Side-chain changes in a minibinder against a Chloroflexota SMP-30/gluconolactonase/LRE family protein

The starting design was a 65-residue minibinder that laid two helices across the strands and neighbouring loops of its target, an SMP-30/gluconolactonase/LRE family protein from Chloroflexota. All structures and outcomes here were computed, not measured in experiments.

Target sequence: MEVAPLHTRVEKQIQTAAGEIVLESHGGFPKDESNLYLLGADGKVIWKAEKPDPRTLYSRIKLNDDYTLSTYTINGHLCELDLKTGKIISSSSLS

Starting binder: LPRRFFEFFYAYLAEVVEAEAEGGEEEPLEVDRRVLRRMYRAGLRDLPSPGERRRFRRRARAIAA

Predicted complex (target, then binder):
Amino acid sequence: MEVAPLHTRVEKQIQTAAGEIVLESHGGFPKDESNLYLLGADGKVIWKAEKPDPRTLYSRIKLNDDYTLSTYTINGHLCELDLKTGKIISSSSLS
Amino acid sequence: LPRRFFEFFYAYLAEVVEAEAEGGEEEPLEVDRRVLRRMYRAGLRDLPSPGERRRFRRRARAIAA
């Protein structure tokens, strides 16, 4: 599925049964929004990923085989997200 | 540490190495390198034995080579 980016460019996209996961490059992305989101088959945003800090963005993602998404933020939080809701299941801050 | 920490660290490191080889933007890559270094230090602190730490270092170097 071709994805028109919201602000920057599509860094990674992953098709899943829940929809298409999109990660946009954080370089230049507004920090008060989320650069990680799920699109439905109609191209509409199903969810925008919850962030462990309102002023950070996600950098890399990995889809797991248990319907979770592993990622980290540019300010050093390791996160596991629920694929269906985009909400944080767990978060750890690196020091 | 997260349950799959080492699996993810190796995967993320490999992705960043590939992005560098493809000529990705330097500023985002510098951020990735900084976070990965913190992950690397956290991994070393978490491992209980010198043998495990040596294997971790060896594998990280192999991916980054």

Near the binder's N-terminus, Pro2 and Phe5 rested on target Leu78, and Arg4 paired with target Asp65 and Asp66. Along helix 1, Phe8, Ala11 and Tyr12 covered the target strands carrying Arg60, Lys62, Ser70 and Tyr72, while Glu15 reached target Lys12. Helix 2 placed Asp32 against target Ser59, Arg60 and Tyr72, and spread Val31, Val35, Arg38 and Met39 over a largely hydrophobic surface including target Tyr72, Ile74 and Leu94.

1. Arg4Asn changed the loop residue that formed salt bridges with target Asp65 and Asp66. Predicted affinity decreased relative to the starting design. The asparagine hydrogen-bonded to target Asp66 and Glu80 and touched Asn64, but a neutral amide probably could not replace a positive charge beside this acidic loop. Arg4 stayed.

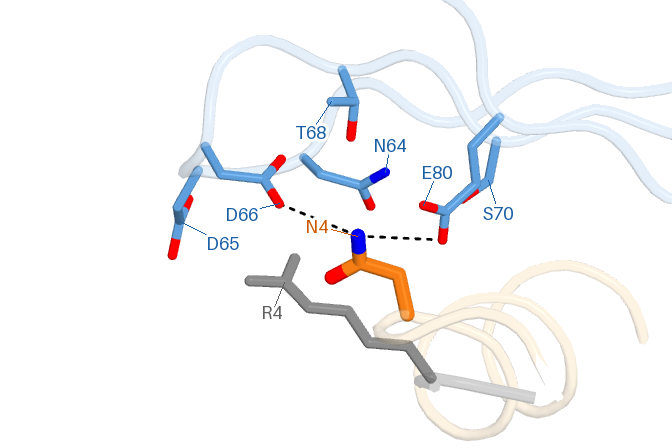
Arg4Asn, with the old side chain in gray, the new one in orange, and target residues including Asp65, Asp66 and Glu80 in blue. Each close-up shows one of several predicted models, with close polar atoms joined by dashes; the text goes by what most predictions agree on, which may be fewer bonds.

2. Asp32Trp replaced the helix 2 aspartate that hydrogen-bonded to target Ser59 and Tyr72 and paired with Arg60. The computed verdict was greatly reduced binding, and the change was dropped. The variant could not be placed reliably on the target, so there were no new contacts to read. Presumably a bulky, uncharged indole suited neither the space nor the polar partners around the carboxylate.

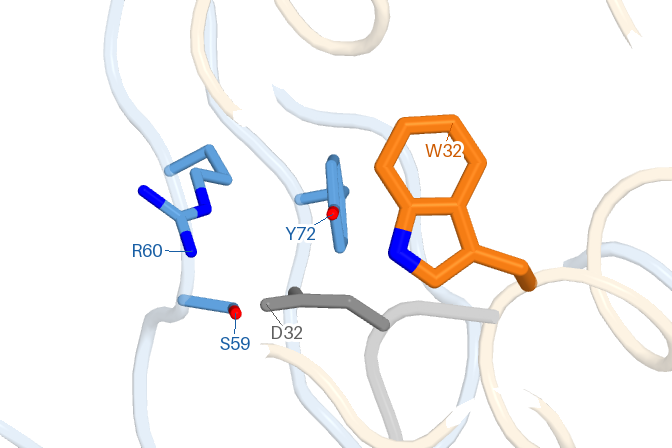
Asp32Trp laid onto the earlier design's pose, with target Ser59, Arg60 and Tyr72.

3. Ala19Glu lengthened a helix 1 residue that only grazed target Arg60. Edited this way, the binder was predicted to bind more strongly. Glu19 formed salt bridges with target Arg9 and Arg60, which apparently outweighed the like charge of target Glu11 nearby. This became the best design so far.

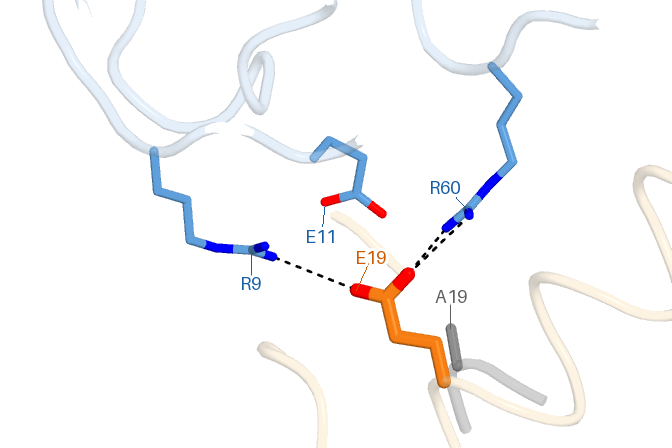
Ala19Glu with target Arg9, Glu11 and Arg60.

4. Val35Ile added one carbon to a helix 2 side chain lying against target Tyr72 and Ile74. Under this variant, the modelled interaction was strongly disfavoured. Ile35 kept only the Tyr72 contact, and in the other helix binder Tyr12 lost its hydrogen bonds to the target backbone. The site may be tight enough that a little extra bulk disturbs how the whole binder sits. Valine was retained.

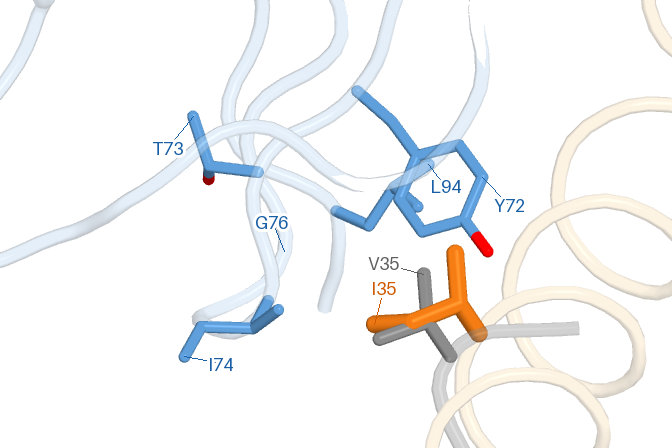
Val35Ile with target Tyr72, Ile74, Gly76 and Leu94.

5. Arg4Asn came up again, now with Glu19 present, replacing an arginine that touched target Asn64 and bridged to Asp65 and Asp66. The binder was predicted to engage the target less readily than the best design so far. Asn4 hydrogen-bonded to target Asp66, Thr68 and Glu80, and the binder shifted position. Those bonds again seemed a poor trade for the salt bridges, and the change was discarded.

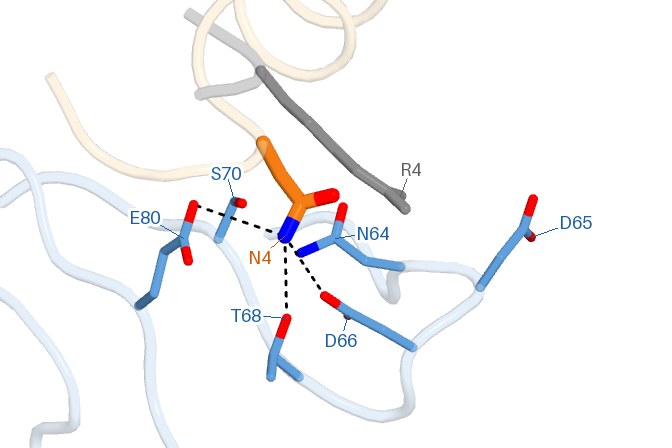
Arg4Asn with target Asn64, Asp65, Asp66, Thr68 and Glu80.

6. Arg38Trp changed a helix 2 residue that lay on target Leu94 and hydrogen-bonded to the backbone of Leu94 and Ser95. Computed affinity fell sharply. Tryptophan still touched Leu94, but the hydrogen bonds disappeared and the binder moved, separating its Arg4 from target Asp65. Arginine probably secured the target's C-terminal end in a way that packing alone could not, and it stayed.

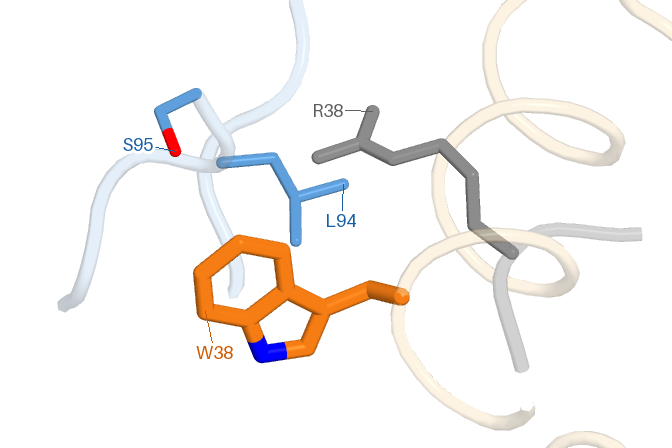
Arg38Trp with target Leu94 and Ser95, the old binder laid onto the new pose.

7. Pro28Ser altered a residue early in helix 2 that just brushed target His26 and Gly27. The predicted verdict was much weaker binding, so proline was kept. Serine found no lasting partner, and contacts made by binder Phe8 and Tyr12 were lost. The local contacts do not explain so large an effect, though proline's rigidity may have helped set the start of the helix.

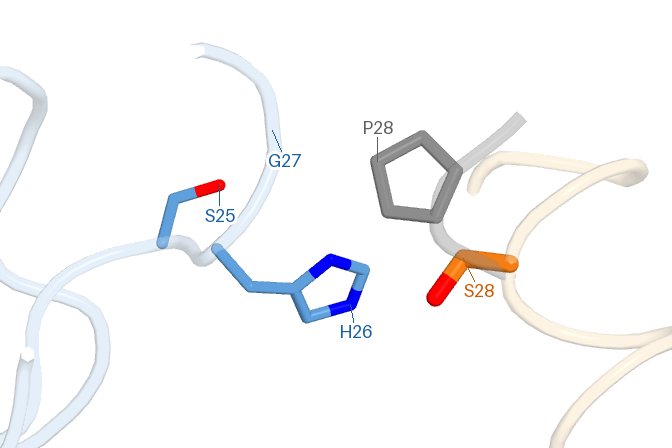
Pro28Ser with target Ser25, His26 and Gly27.

8. Phe8Ile removed a helix 1 ring that rested on target Lys62, Asn64 and Ser70. With this change, the binder was expected to bind less strongly. Of those partners, isoleucine reached only Ser70. Branching right next to the backbone may have given it the wrong shape for this spot, and the change was not kept.

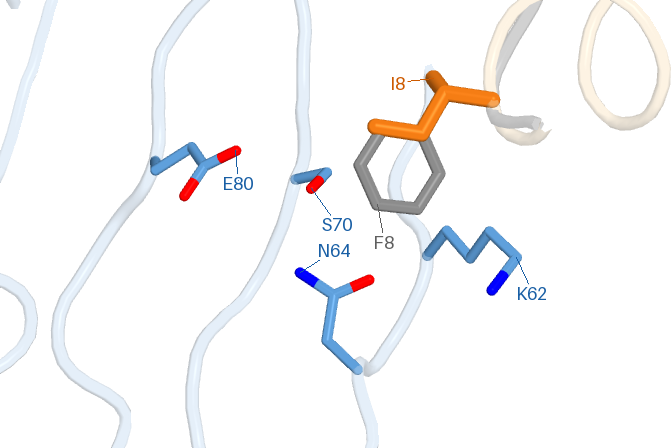
Phe8Ile with target Lys62, Asn64 and Ser70.

9. Leu36Pro replaced a residue within helix 2 that had only marginal contact with target Tyr72. The modelled interaction was heavily disfavoured. Proline made no consistent contact, and the binder settled differently on the target. Because proline lacks the amide hydrogen needed inside a helix, it likely distorted the segment carrying binder Asp32, Val35 and Met39. Leucine remained.

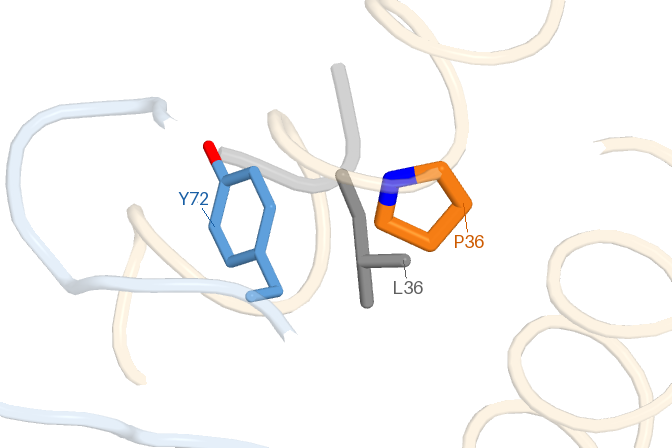
Leu36Pro with target Tyr72.

10. Tyr12Phe took the hydroxyl off a helix 1 residue that sat against target Arg60 and Tyr72 and hydrogen-bonded to the backbone of Ser70 and Thr71. The binder was now predicted to bind more readily. Phe12 nestled among target Arg60, Ile61, Lys62, Thr71 and Tyr72. Burying a hydroxyl means stripping away its water, and the hydrogen bonds may not have repaid that cost. Their loss in earlier variants was therefore perhaps a symptom of disturbed seating. Phe12 was carried forward with Glu19.

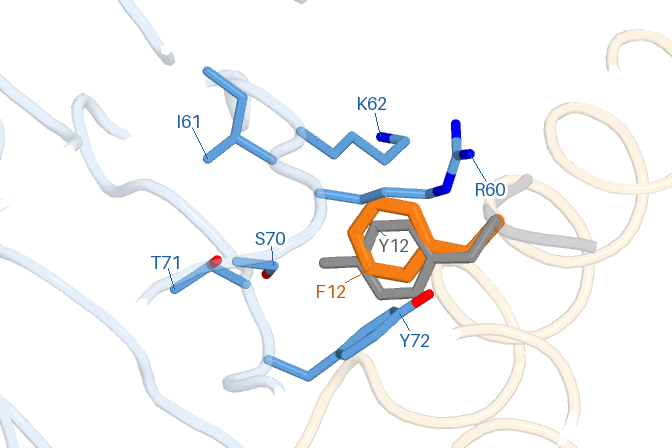
Tyr12Phe with target Arg60, Ile61, Lys62, Ser70, Thr71 and Tyr72.

11. Glu25Trp changed a binder loop residue that, at this stage, scarcely reached target Arg9. Predicted affinity was roughly maintained. The indole lay against Arg9, while binder Glu7 and Phe12 lost packing with target Lys62 and Thr71, respectively. The gain and losses may have cancelled, or this loop may simply contribute little. The best design so far was unchanged.

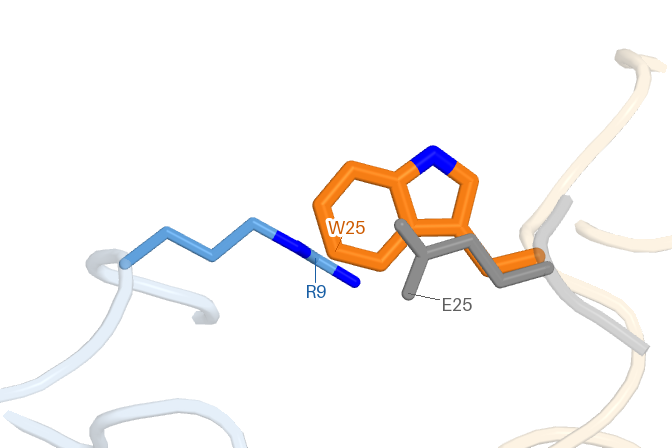
Glu25Trp with target Arg9.

12. Val31Leu enlarged a helix 2 residue in contact with target His26 and Ile74. The computed verdict was essentially unchanged binding. Leucine only skimmed His26 and no longer met Ile74, which suggests that these contacts mattered less than those of binder Asp32 next door. The change was not adopted.

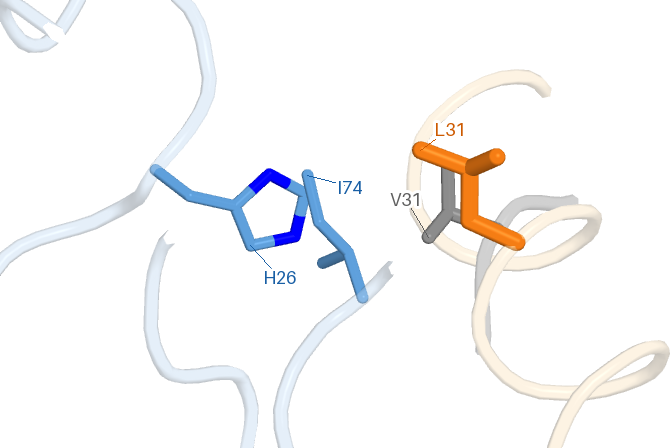
Val31Leu with target His26 and Ile74.

13. Phe8Leu replaced the helix 1 ring, which by now lay against target Ser70 and Leu78. So edited, the binder was predicted to bind more strongly. Leu8 contacted target Lys62 and Ser70, and elsewhere binder Glu25 gained a salt bridge with target Arg9. Leucine branches farther out than isoleucine and suits a helix better, which could explain their different outcomes. However, isoleucine was tried alongside Tyr12 and leucine alongside Phe12, so the comparison is imperfect. Leu8 joined the best design so far.

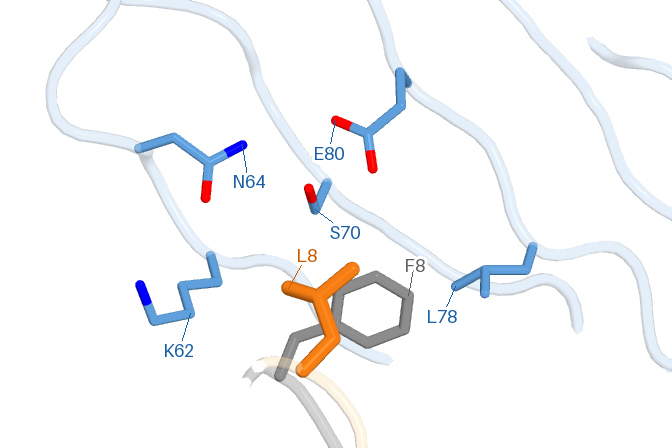
Phe8Leu with target Lys62, Ser70 and Leu78.

14. Ala42Ile added bulk at a helix 2 position that lightly touched target Leu94. The modelled interaction was about the same. Ile42 packed against Leu94, but binder Arg38 lost its hydrogen bonds to the backbone of target Leu94 and Ser95. One interaction seems to have been traded for another, and alanine stayed.

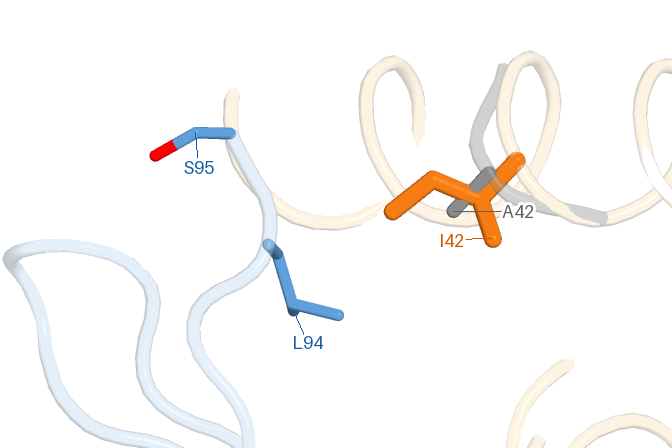
Ala42Ile with target Leu94 and Ser95.

15. Glu25Ser shortened the loop residue that now formed a salt bridge with target Arg9. The binder was predicted to bind much as before. Serine held no stable contact, so that bridge was probably worth little, as is common for charge pairs on flexible loops. Glu25 was left in place.

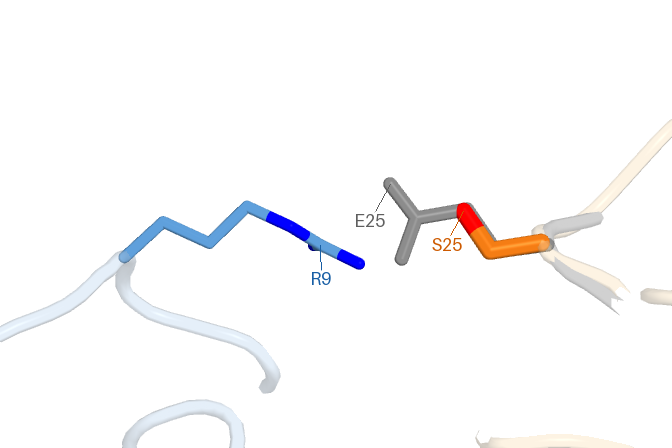
Glu25Ser with target Arg9.

16. Glu7Trp replaced a helix 1 glutamate paired with target Lys62. Predicted affinity dropped steeply against the best design so far, and the change was rejected. No dependable bound arrangement emerged, so the cause is uncertain. Losing the charge pair and adding a large ring could both have contributed.

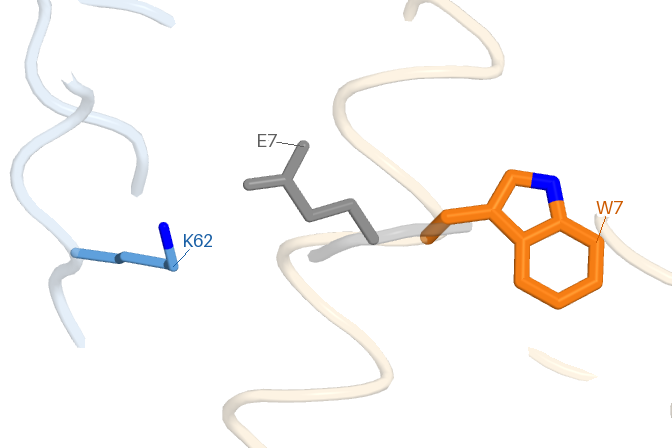
Glu7Trp laid onto the earlier design's pose, with target Lys62.

The best design overall was Phe8Leu/Tyr12Phe/Ala19Glu. It was predicted to bind far better than the starting design, and its interface was modelled with confidence.

Final binder: LPRRFFELFYAFLAEVVEEEAEGGEEEPLEVDRRVLRRMYRAGLRDLPSPGERRRFRRRARAIAA

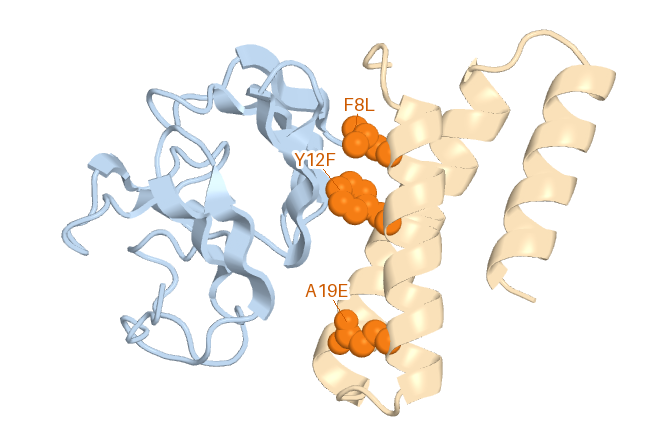
The final complex, with the target in pale blue, the binder in pale orange, and the side chains changed by Phe8Leu/Tyr12Phe/Ala19Glu as orange spheres.

Taken together, the predictions favoured a binder that matched the target's charged patches. Acidic side chains at binder positions 7, 15, 19 and 32 faced target Lys62, Lys12 and Arg60, with Asp32 also bonding to target Ser59 and Tyr72. Arginine was preferred at binder position 4, beside target Asp65 and Asp66, and at 38, beside the target's C-terminal backbone.

Between those polar anchors, the predictions favoured closely fitting hydrophobic residues on the binder: leucine at 8, phenylalanine at 12 and valine at 35. Binder Phe5 and Met39 covered target Leu78 but were never varied, while positions 25, 31 and 42 tolerated the changes tried without benefit. The changes to avoid in the binder were tryptophan in place of the charged residues at 7, 32 or 38, asparagine at 4, isoleucine at 8 or 35, and those likely to upset helix 2, such as removing Pro28 or introducing proline at 36.